# Shaping an antibody Fv against an XRE family regulator

The target is an XRE family transcriptional regulator from Bacilli, possibly one domain of it: MQYKLFALRKEQNMSQSEVASLLGITTKTYGLKERGESPFDSDEMFKLSRLFNRPMDEIFLPRSHRIGDKF

The starting Fv, numbered sequentially along each chain: VH: QVQLVQSGAEVKKPGASVKVSCKASGYDFEETIMVWVRQAPGQGLEWMGDLIEYLDLAFYSENFKGRVTMTRDTSTSTVYMELSSLRSEDTAVYYCARFANPGVASSHWGQGTLVTVSS VL: DIQMTQSPSSLSASVGDRVTITCQASQDDDYDLSWYQQKPGKAPKLLIYYTDNLHDGVPSRFSGSGSGQDYTLTISSLQPEDFATYYCLQEGHIPDTFGQGTKLEIK

Modelled complex:
């Protein structure tokens, strides 16, 4: 799950449909990406970086990396 | 398999506070979102707030007017919900629930904690 | 806030019946709508997430649909274990809001 993105969206009181519209994707597709079931593409990541005025590492987590699984 | 075990039932007087615990096991090293929901007797479900464990960040329902606080003890995998300035209408069963990772809404629920507020 | 209005508030049905429960949002919803089943004295159990996704281990007789303001839970052939209260939940807009519930009783 993209926990940083989820928190930023909730802090801005934005719905998934509002963010999805800004990205030009469906709400369902956005939901899959926010849950980590589908990746954001680079254009979407740039748009979200501008939307939240944050660098990408403050918005996104690696999808294949479990928090706490370190070696 | 995820298991959520909540603290036992409590009886409180108006104006007191209650702190309900929710201990999680079976999701080793995986942090998620803990949700708190309550249900008054014979009533529906009411969202109280979320704790994003990864960020140690909570979002609260305005319906509680700042009376709710959610915290985590990472050493015991336990989340707490504290409700202050209790009123008789706060009598309810309080549930914790977790998102399963990835992509599932509140798929794992605690057993519930009855809090009774009586004069 | 989005208000979720469930219909009907209660329903009597027989084993084998097709049952439909609806949730109506007060404004266009985020598709982030889930359905829960609750039996007396038990915690809610997740049935459907993201409008139409069946949660693992939930029987295929349960299905979800909807968009915009109107969402539906369908039980295609009612079984004895399906008598419970059903809730929808929207999680796309803050605050998260439940429907008021639909009690499904044996006829």
């Amino acid at each position: 799950m993209q926990y940083k993105l989820f928190a930023l969206r909730k802090e801005q009181n934005m719905s998934q449909s509002e963010v999805a519209s800004l990205l030009g994707i469906t709400t369902k597709t956005y939901g899959l990406k926010e849950r980590g079931e589908s990746p954001f593409d680079s254009d979407e990541m740039f748009k979200l970086s501008r939307l939240f005025n944050r660098p990408m590492d403050e918005i996104f987590l690696p999808r294949s990396h479990r928090i706490g699984d370190k070696f | 398999q995820v298991q959520l075990v909540q603290s036992g039932a409590e009886v409180k007087k108006p104006g007191a506070s209650v702190k309900v615990s929710c201990k999680a096991s079976g999701y080793d090293f995986e942090e998620t979102i803990m949700v708190w929901v309550r249900q008054a007797p014979g009533q529906g479900l009411e969202w109280m707030g979320d704790l994003i464990e990864y960020l140690d960040l909570a979002f609260y329902s305005e319906n509680f007017k700042g009376r709710v606080t959610m915290t985590r003890d990472t050493s015991t995998s336990t989340v707490y919900m504290e409700l202050s300035s209790l009123r008789s209408e706060d009598t309810a069963v309080y549930y914790c629930a977790r998102f399963a990772n990835p992509g599932v809404a509140s798929s794992h629920w605690g057993q519930g904690t009855l809090v009774t507020v009586s004069s | 806030d989005i208000q979720m209005t469930q219909s009907p508030s209660s329903l009597s049905a027989s084993v084998g019946d097709r049952v439909t429960i609806t949730c109506q949002a007060s404004q266009d919803d985020d598709y982030d709508l889930s359905w829960y089943q609750q039996k007396p004295g038990k915690a809610p159990k997740l049935l459907i997430y993201y409008t139409d996704n069946l949660h693992d281990g939930v029987p295929s007789r349960f299905s979800g649909s909807g968009s915009g303001q109107d969402y539906t839970l369908t039980i295609s052939s009612l079984q004895p274990e399906d008598f419970a209260t059903y809730y929808c939940l929207q999680e796309g807009h803050i605050p998260d809001t439940f429907g008021q519930g639909t009690k499904l009783e044996i006829k």

All structures and effects described here come from computation, not experiment.

## The VH loops and VL CDR1

What is the expected affinity change for VH Val104Gln? None to speak of. Neither side chain makes steady contact with the target from this CDR3 position. Elsewhere, VL Tyr50 loses its contacts with target Gln16 and Gly31. The starting design remains the reference, the best design so far, on which each candidate is built.

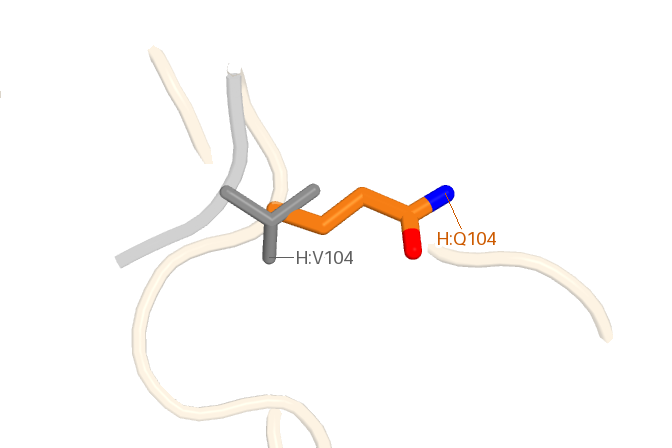
VH Val104Gln is shown with the old side chain gray and the new one orange; target residues, otherwise blue, are too distant to appear. These views use one predicted model apiece and draw its polar contacts as dashes; the description keeps to bonds found in a majority of the models.

Is VH Thr32Val + VH Pro102Phe + VL Asp96Gly likely to make the binder stickier? No, predicted binding is unchanged. The pose shifts and VH Val32 settles against target Tyr3, but VH Phe102 only grazes target Arg35 and Glu37, as proline does. VL Gly96 gives up a faint contact with target Lys10.

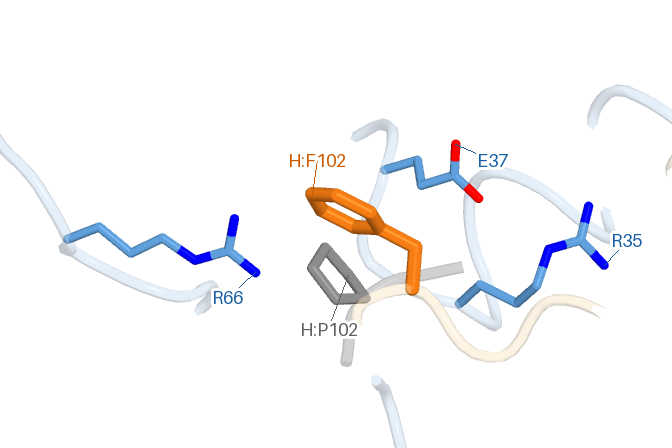
VH Pro102Phe is shown with target Arg35, Glu37 and Arg66.

Should VH Gly103Asp be considered a gain-of-binding variant? No, it is predicted to be neutral. Glycine's backbone hydrogen bond to target Arg35 disappears, and aspartate merely brushes target Glu37. New packing, of VH Leu55 against target Tyr3 and VH Pro102 against target Glu37, may compensate.

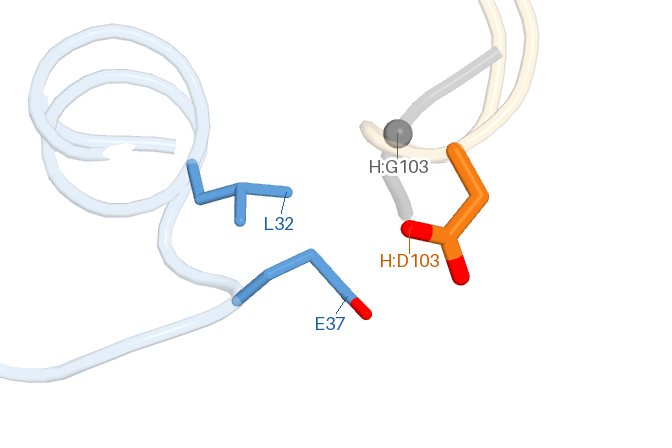
VH Gly103Asp appears with target Leu32 and Glu37, the old binder laid onto the new pose.

Where does VH Glu30Asp + VH Asp50Glu + VL Asp32Phe belong: stronger binder, weaker binder or no change? No change is predicted. VH Asp30 makes no steady contact, and either acid at VH position 50 forms a salt bridge with target Lys10. VL Phe32 adds packing against target Gln16 and Thr27, perhaps offset by VL Tyr50 losing contacts in the same patch.

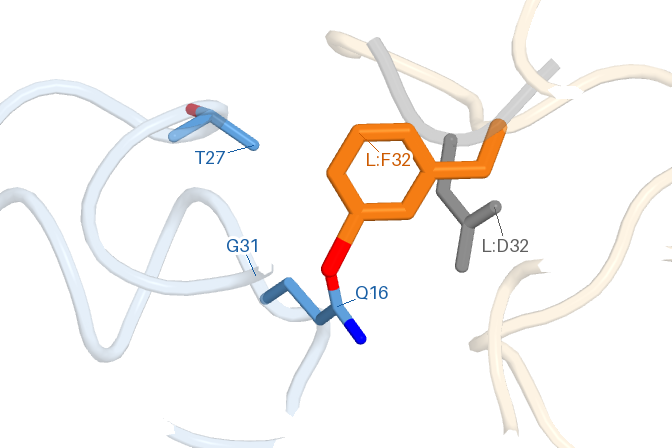
VL Asp32Phe is shown with target Gln16, Thr27 and Gly31.

How is affinity expected to change with VH Val104Asp? Hardly at all. Like valine and glutamine, aspartate finds no steady partner here, which suggests that this side chain matters little in the present pose.

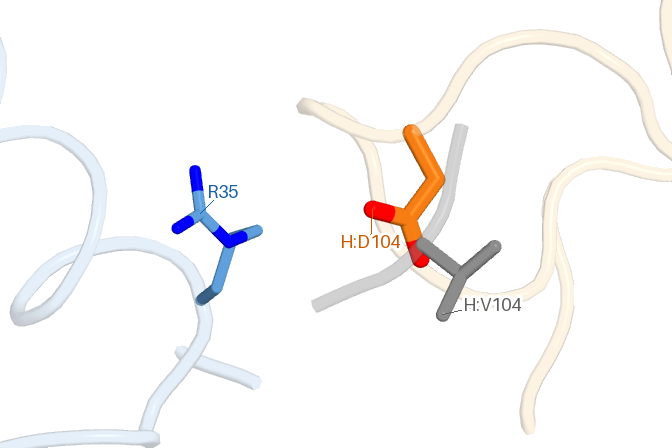
VH Val104Asp is shown with target Arg35.

Is the binder likely to be stickier with VH Pro102Tyr + VH Gly103Tyr + VL Asp30Asn? No, likely unchanged. The pose shifts, both tyrosines only skim the target, and the backbone hydrogen bond to target Arg35 goes. VL Asn30 also drops the aspartate's hydrogen bonds to target Ser15 and Ser17, so these may be dispensable.

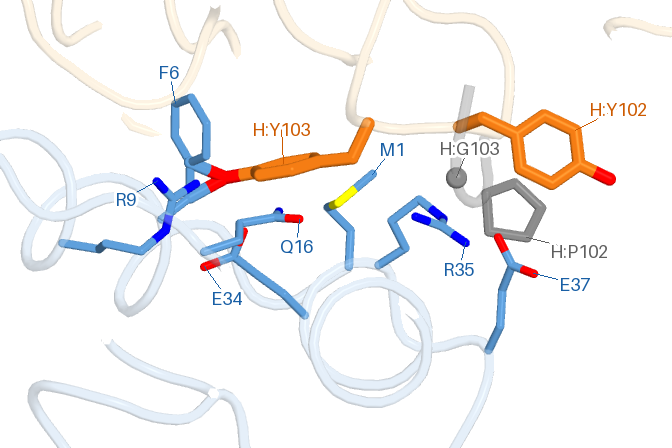
VH Pro102Tyr + VH Gly103Tyr appears with target residues including Met1, Arg35 and Glu37, the old binder laid onto the new pose.

## Around target Tyr3, Arg9 and Lys10

Does VL Ile94Tyr count as a gain-of-binding variant? Yes, it is predicted to gain binding, and it becomes the reference. Both residues lie against target Lys10 from CDR3, while the pose shifts and VL Tyr50 loses contacts with target Gln16 and Gly31. A flat aromatic ring may cradle lysine's long, charged side chain better, though the contacts alone do not explain the gain.

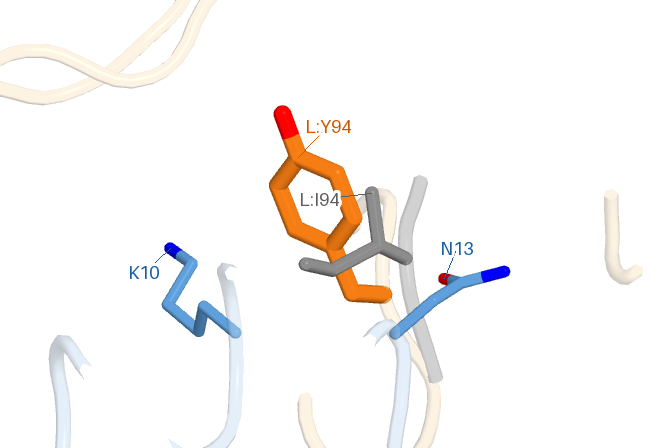
VL Ile94Tyr is shown with target Lys10 and Asn13.

Which bin fits VH Glu31Asp: stronger, weaker or no change? No change is expected. This CDR1 residue keeps its backbone hydrogen bond to target Tyr3 and gains a side-chain bond to it. Such a bond may do little more than replace one to water, and the reference stays.

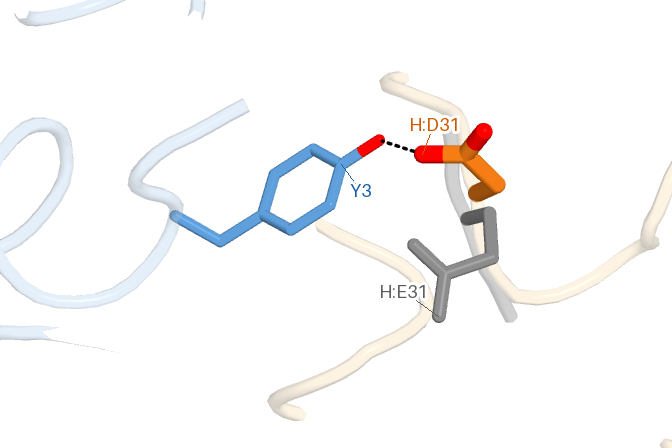
VH Glu31Asp is shown with target Tyr3.

What affinity change is expected from VH Phe59Leu + VH Pro102Val + VL Asp29Glu? A decrease. In CDR2, VH Phe59 spans target Ala7, Lys10 and Glu11, whereas leucine no longer reaches Ala7. VH Val102 gains packing against target Arg35, and VL Glu29 adds a hydrogen bond to target Ser15. Losing the ring is a plausible cause, but it is not tested alone.

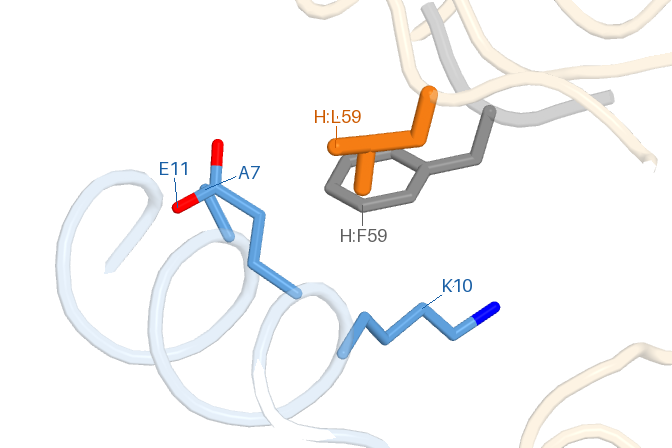
VH Phe59Leu is shown with target Ala7, Lys10 and Glu11.

Would VH Tyr54Gly + VH Leu57Lys + VL Asp32Glu make the binder stickier? Yes, likely stickier, and all three replacements are carried forward. In a shifted pose, marginal contacts give way to salt bridges: VH Lys57 with target Glu11, and the longer VL Glu32 with target Arg9. VH Gly54 trades ring packing for a backbone hydrogen bond to target Tyr3. Together these apparently outweigh nearby like charges (target Arg54 and Glu34) and the lost bridge from VH Asp50 to target Lys10.

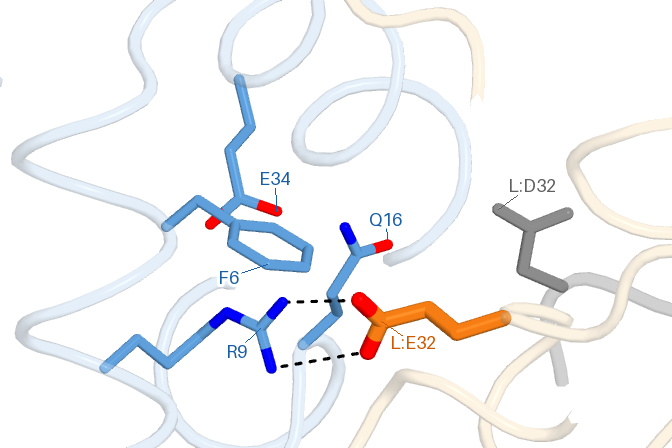
VL Asp32Glu is shown with target Phe6, Arg9, Gln16 and Glu34.

Should VH Glu31Asp + VH Phe99Tyr + VL Gly92Ala be considered a gain-of-binding variant? Yes, modelled binding improves, making this candidate the reference. VH Asp31 still rests against target Tyr3 but loses glutamate's hydrogen bond. VH Tyr99 covers target Met1 and Phe6 as phenylalanine does, and VL Ala92 stays at the fringe of target Arg9 and Lys10. These contacts leave the gain unexplained.

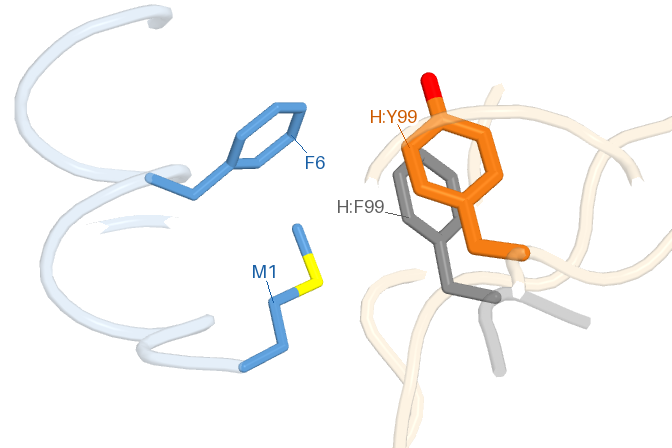
VH Phe99Tyr is shown with target Met1 and Phe6.

Is VH Pro102Met + VL Tyr94Ser a stronger binder, a weaker one or no different? It is predicted to be weaker. VH Met102 keeps proline's packing against target Glu37, but the small VL Ser94 scarcely reaches target Lys10. VL Asp30 also loses hydrogen bonds. The result fits a preference for tyrosine's broad ring at VL position 94, without isolating it.

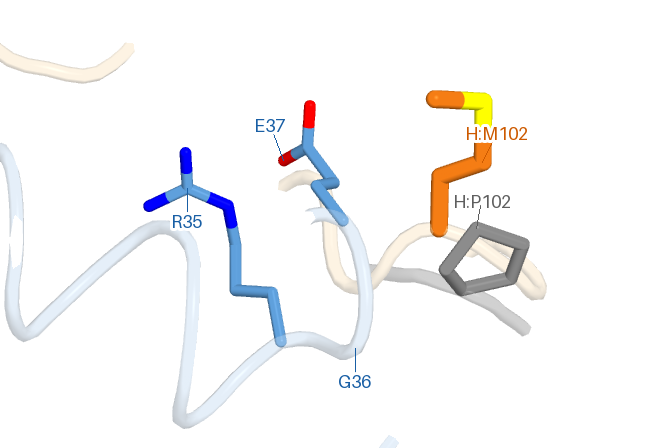
VH Pro102Met is shown with target Arg35, Gly36 and Glu37.

## The target's helices and flanking loops

What is the expected affinity change for VH Phe59Lys + VL Tyr31Leu + VL Tyr49Gln? A decrease. The pose shifts, and none of the new side chains holds the target. VH position 59 lets go of target Ala7 and Glu11, VL position 31 leaves target Thr27 and Lys28, and VL framework position 49 loses a glancing contact with target Arg35. The combined loss of aromatic surface probably matters.

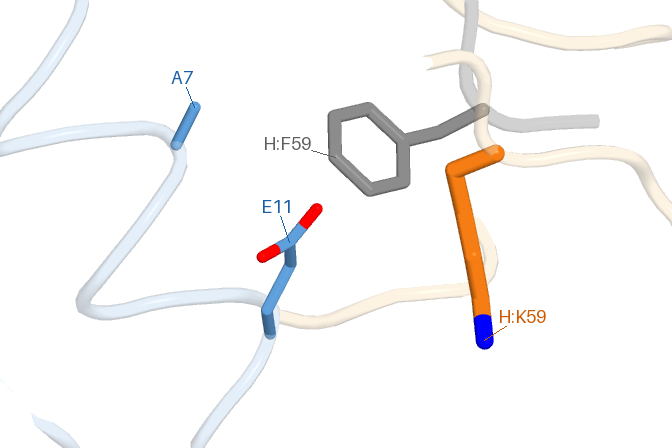
VH Phe59Lys is shown with target Ala7 and Glu11.

Is VH Glu30Tyr + VL His93Thr likely to give a stickier binder? No, likely a less sticky one. VH Tyr30 finds a new contact with target Lys70, but VL Thr93 lacks histidine's hydrogen bond to target Asn13 and its packing against target Ser15. VH packing around target Met1, Tyr3 and Phe6 also rearranges, so the cost could arise in either place.

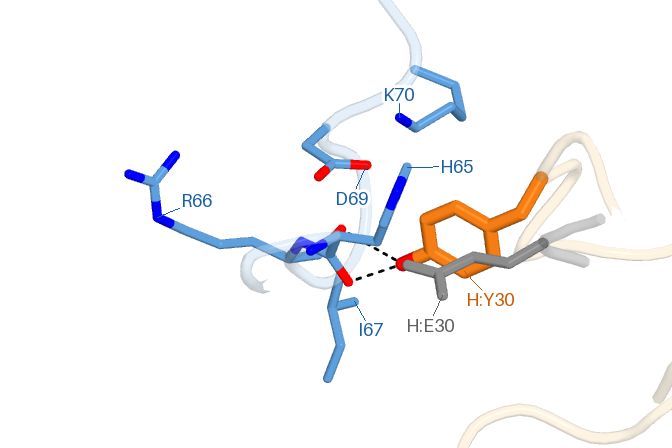
VH Glu30Tyr is shown with target His65, Arg66, Ile67, Asp69 and Lys70.

Does VH Tyr99Phe + VH Val104Asp + VL Asp52Ala qualify as a gain-of-binding variant? No, it is predicted to lose binding. VH Phe99 keeps the same partners, but alanine in VL CDR2 removes the salt bridge to target Lys28. VH Asp104, harmless in the earlier pose, now presses a charge against nonpolar target Met1 and Phe6. Either change could hurt, as could losing the tyrosine hydroxyl.

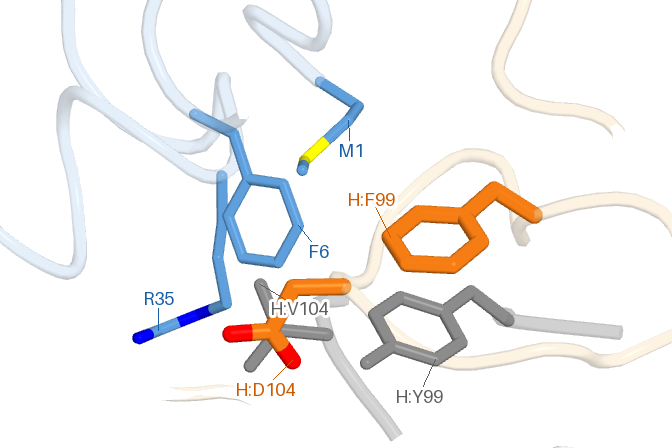
VH Tyr99Phe + VH Val104Asp is shown with target Met1, Phe6 and Arg35.

How would you sort VL Asp30Gly + VL Asp96Asn: stronger, weaker or no change? It is computed to be stronger and becomes the reference. VL Gly30 surrenders hydrogen bonds to target Ser15 and Ser17, and VL Asn96 gives up a salt bridge to target Lys10. In return, VH Phe59 regains packing against that lysine, and VL Glu32 bonds to the backbone of target Gln16. Acids are costly to strip of water, so these two may have cost more than their bonds repaid.

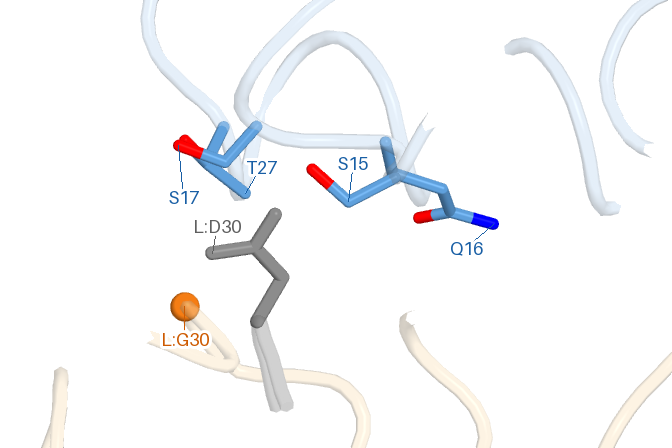
VL Asp30Gly is shown with target Ser15, Gln16, Ser17 and Thr27.

Would the binder be stickier with VH Phe59Val + VH Pro102Trp? No, likely less sticky. VH Val59 loses the ring's hold on target Ala7, Lys10 and Glu11. Where proline meets target Glu37, the bulky VH Trp102 instead lies against target Met1, Tyr3, Phe6 and Ala7. The pose shifts, and VH Ile33 and Ile52 lose contacts there, suggesting that tryptophan displaces useful packing.

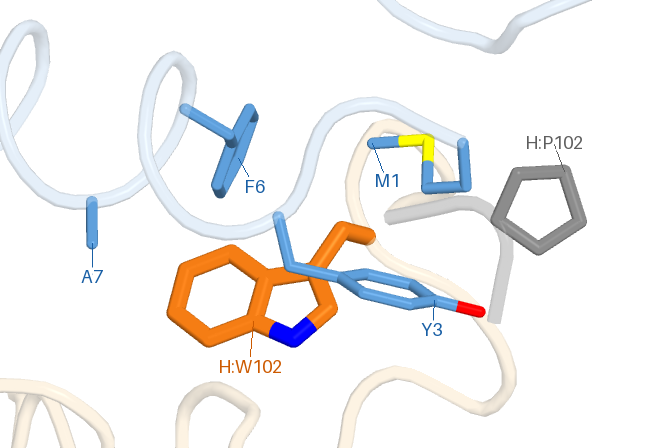
VH Pro102Trp appears with target Met1, Tyr3, Phe6 and Ala7, the old binder laid onto the new pose.

## The whole interface

The best design carries VH Glu31Asp + Tyr54Gly + Leu57Lys + Phe99Tyr and VL Asp30Gly + Asp32Glu + Gly92Ala + Ile94Tyr + Asp96Asn. It is predicted to bind far better than the start, with a confidently modelled interface.

Its sequence is: VH: QVQLVQSGAEVKKPGASVKVSCKASGYDFEDTIMVWVRQAPGQGLEWMGDLIEGLDKAFYSENFKGRVTMTRDTSTSTVYMELSSLRSEDTAVYYCARYANPGVASSHWGQGTLVTVSS VL: DIQMTQSPSSLSASVGDRVTITCQASQDDGYELSWYQQKPGKAPKLLIYYTDNLHDGVPSRFSGSGSGQDYTLTISSLQPEDFATYYCLQEAHYPNTFGQGTKLEIK

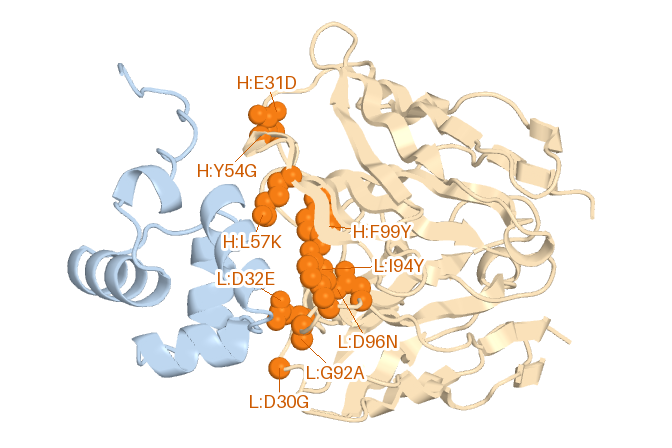
The final complex shows the target in pale blue and the binder in pale orange, with side chains that differ from the start as orange spheres.

The predictions favor aromatic rings around target Lys10. VL Tyr94 is the only gain traced to a single replacement, and every candidate that replaces VH Phe59 fares worse, although always alongside other changes. Target Met1, Tyr3 and Phe6 are covered by the largely nonpolar VH Ile33, Ile52, Leu55 and Tyr99, while VL Tyr31 and Tyr50 lie around target Thr27 and Lys28.

They also favor designs with well-placed charges: VH Lys57 opposite target Glu11, VL Glu32 opposite target Arg9, and VL Asp52 opposite target Lys28. VL His93 supplies a polar ring beside target Asn13, Ser15 and Glu18. Support for these four comes from grouped replacements, so their individual shares are uncertain.

The predictions argue against stripping the rings at VH position 59 and VL positions 31 and 94, and show no benefit from added bulk or charge at VH positions 102 to 104. Nor do they favor keeping every polar bond, since modelled binding improves when the acids at VL positions 30 and 96 go together.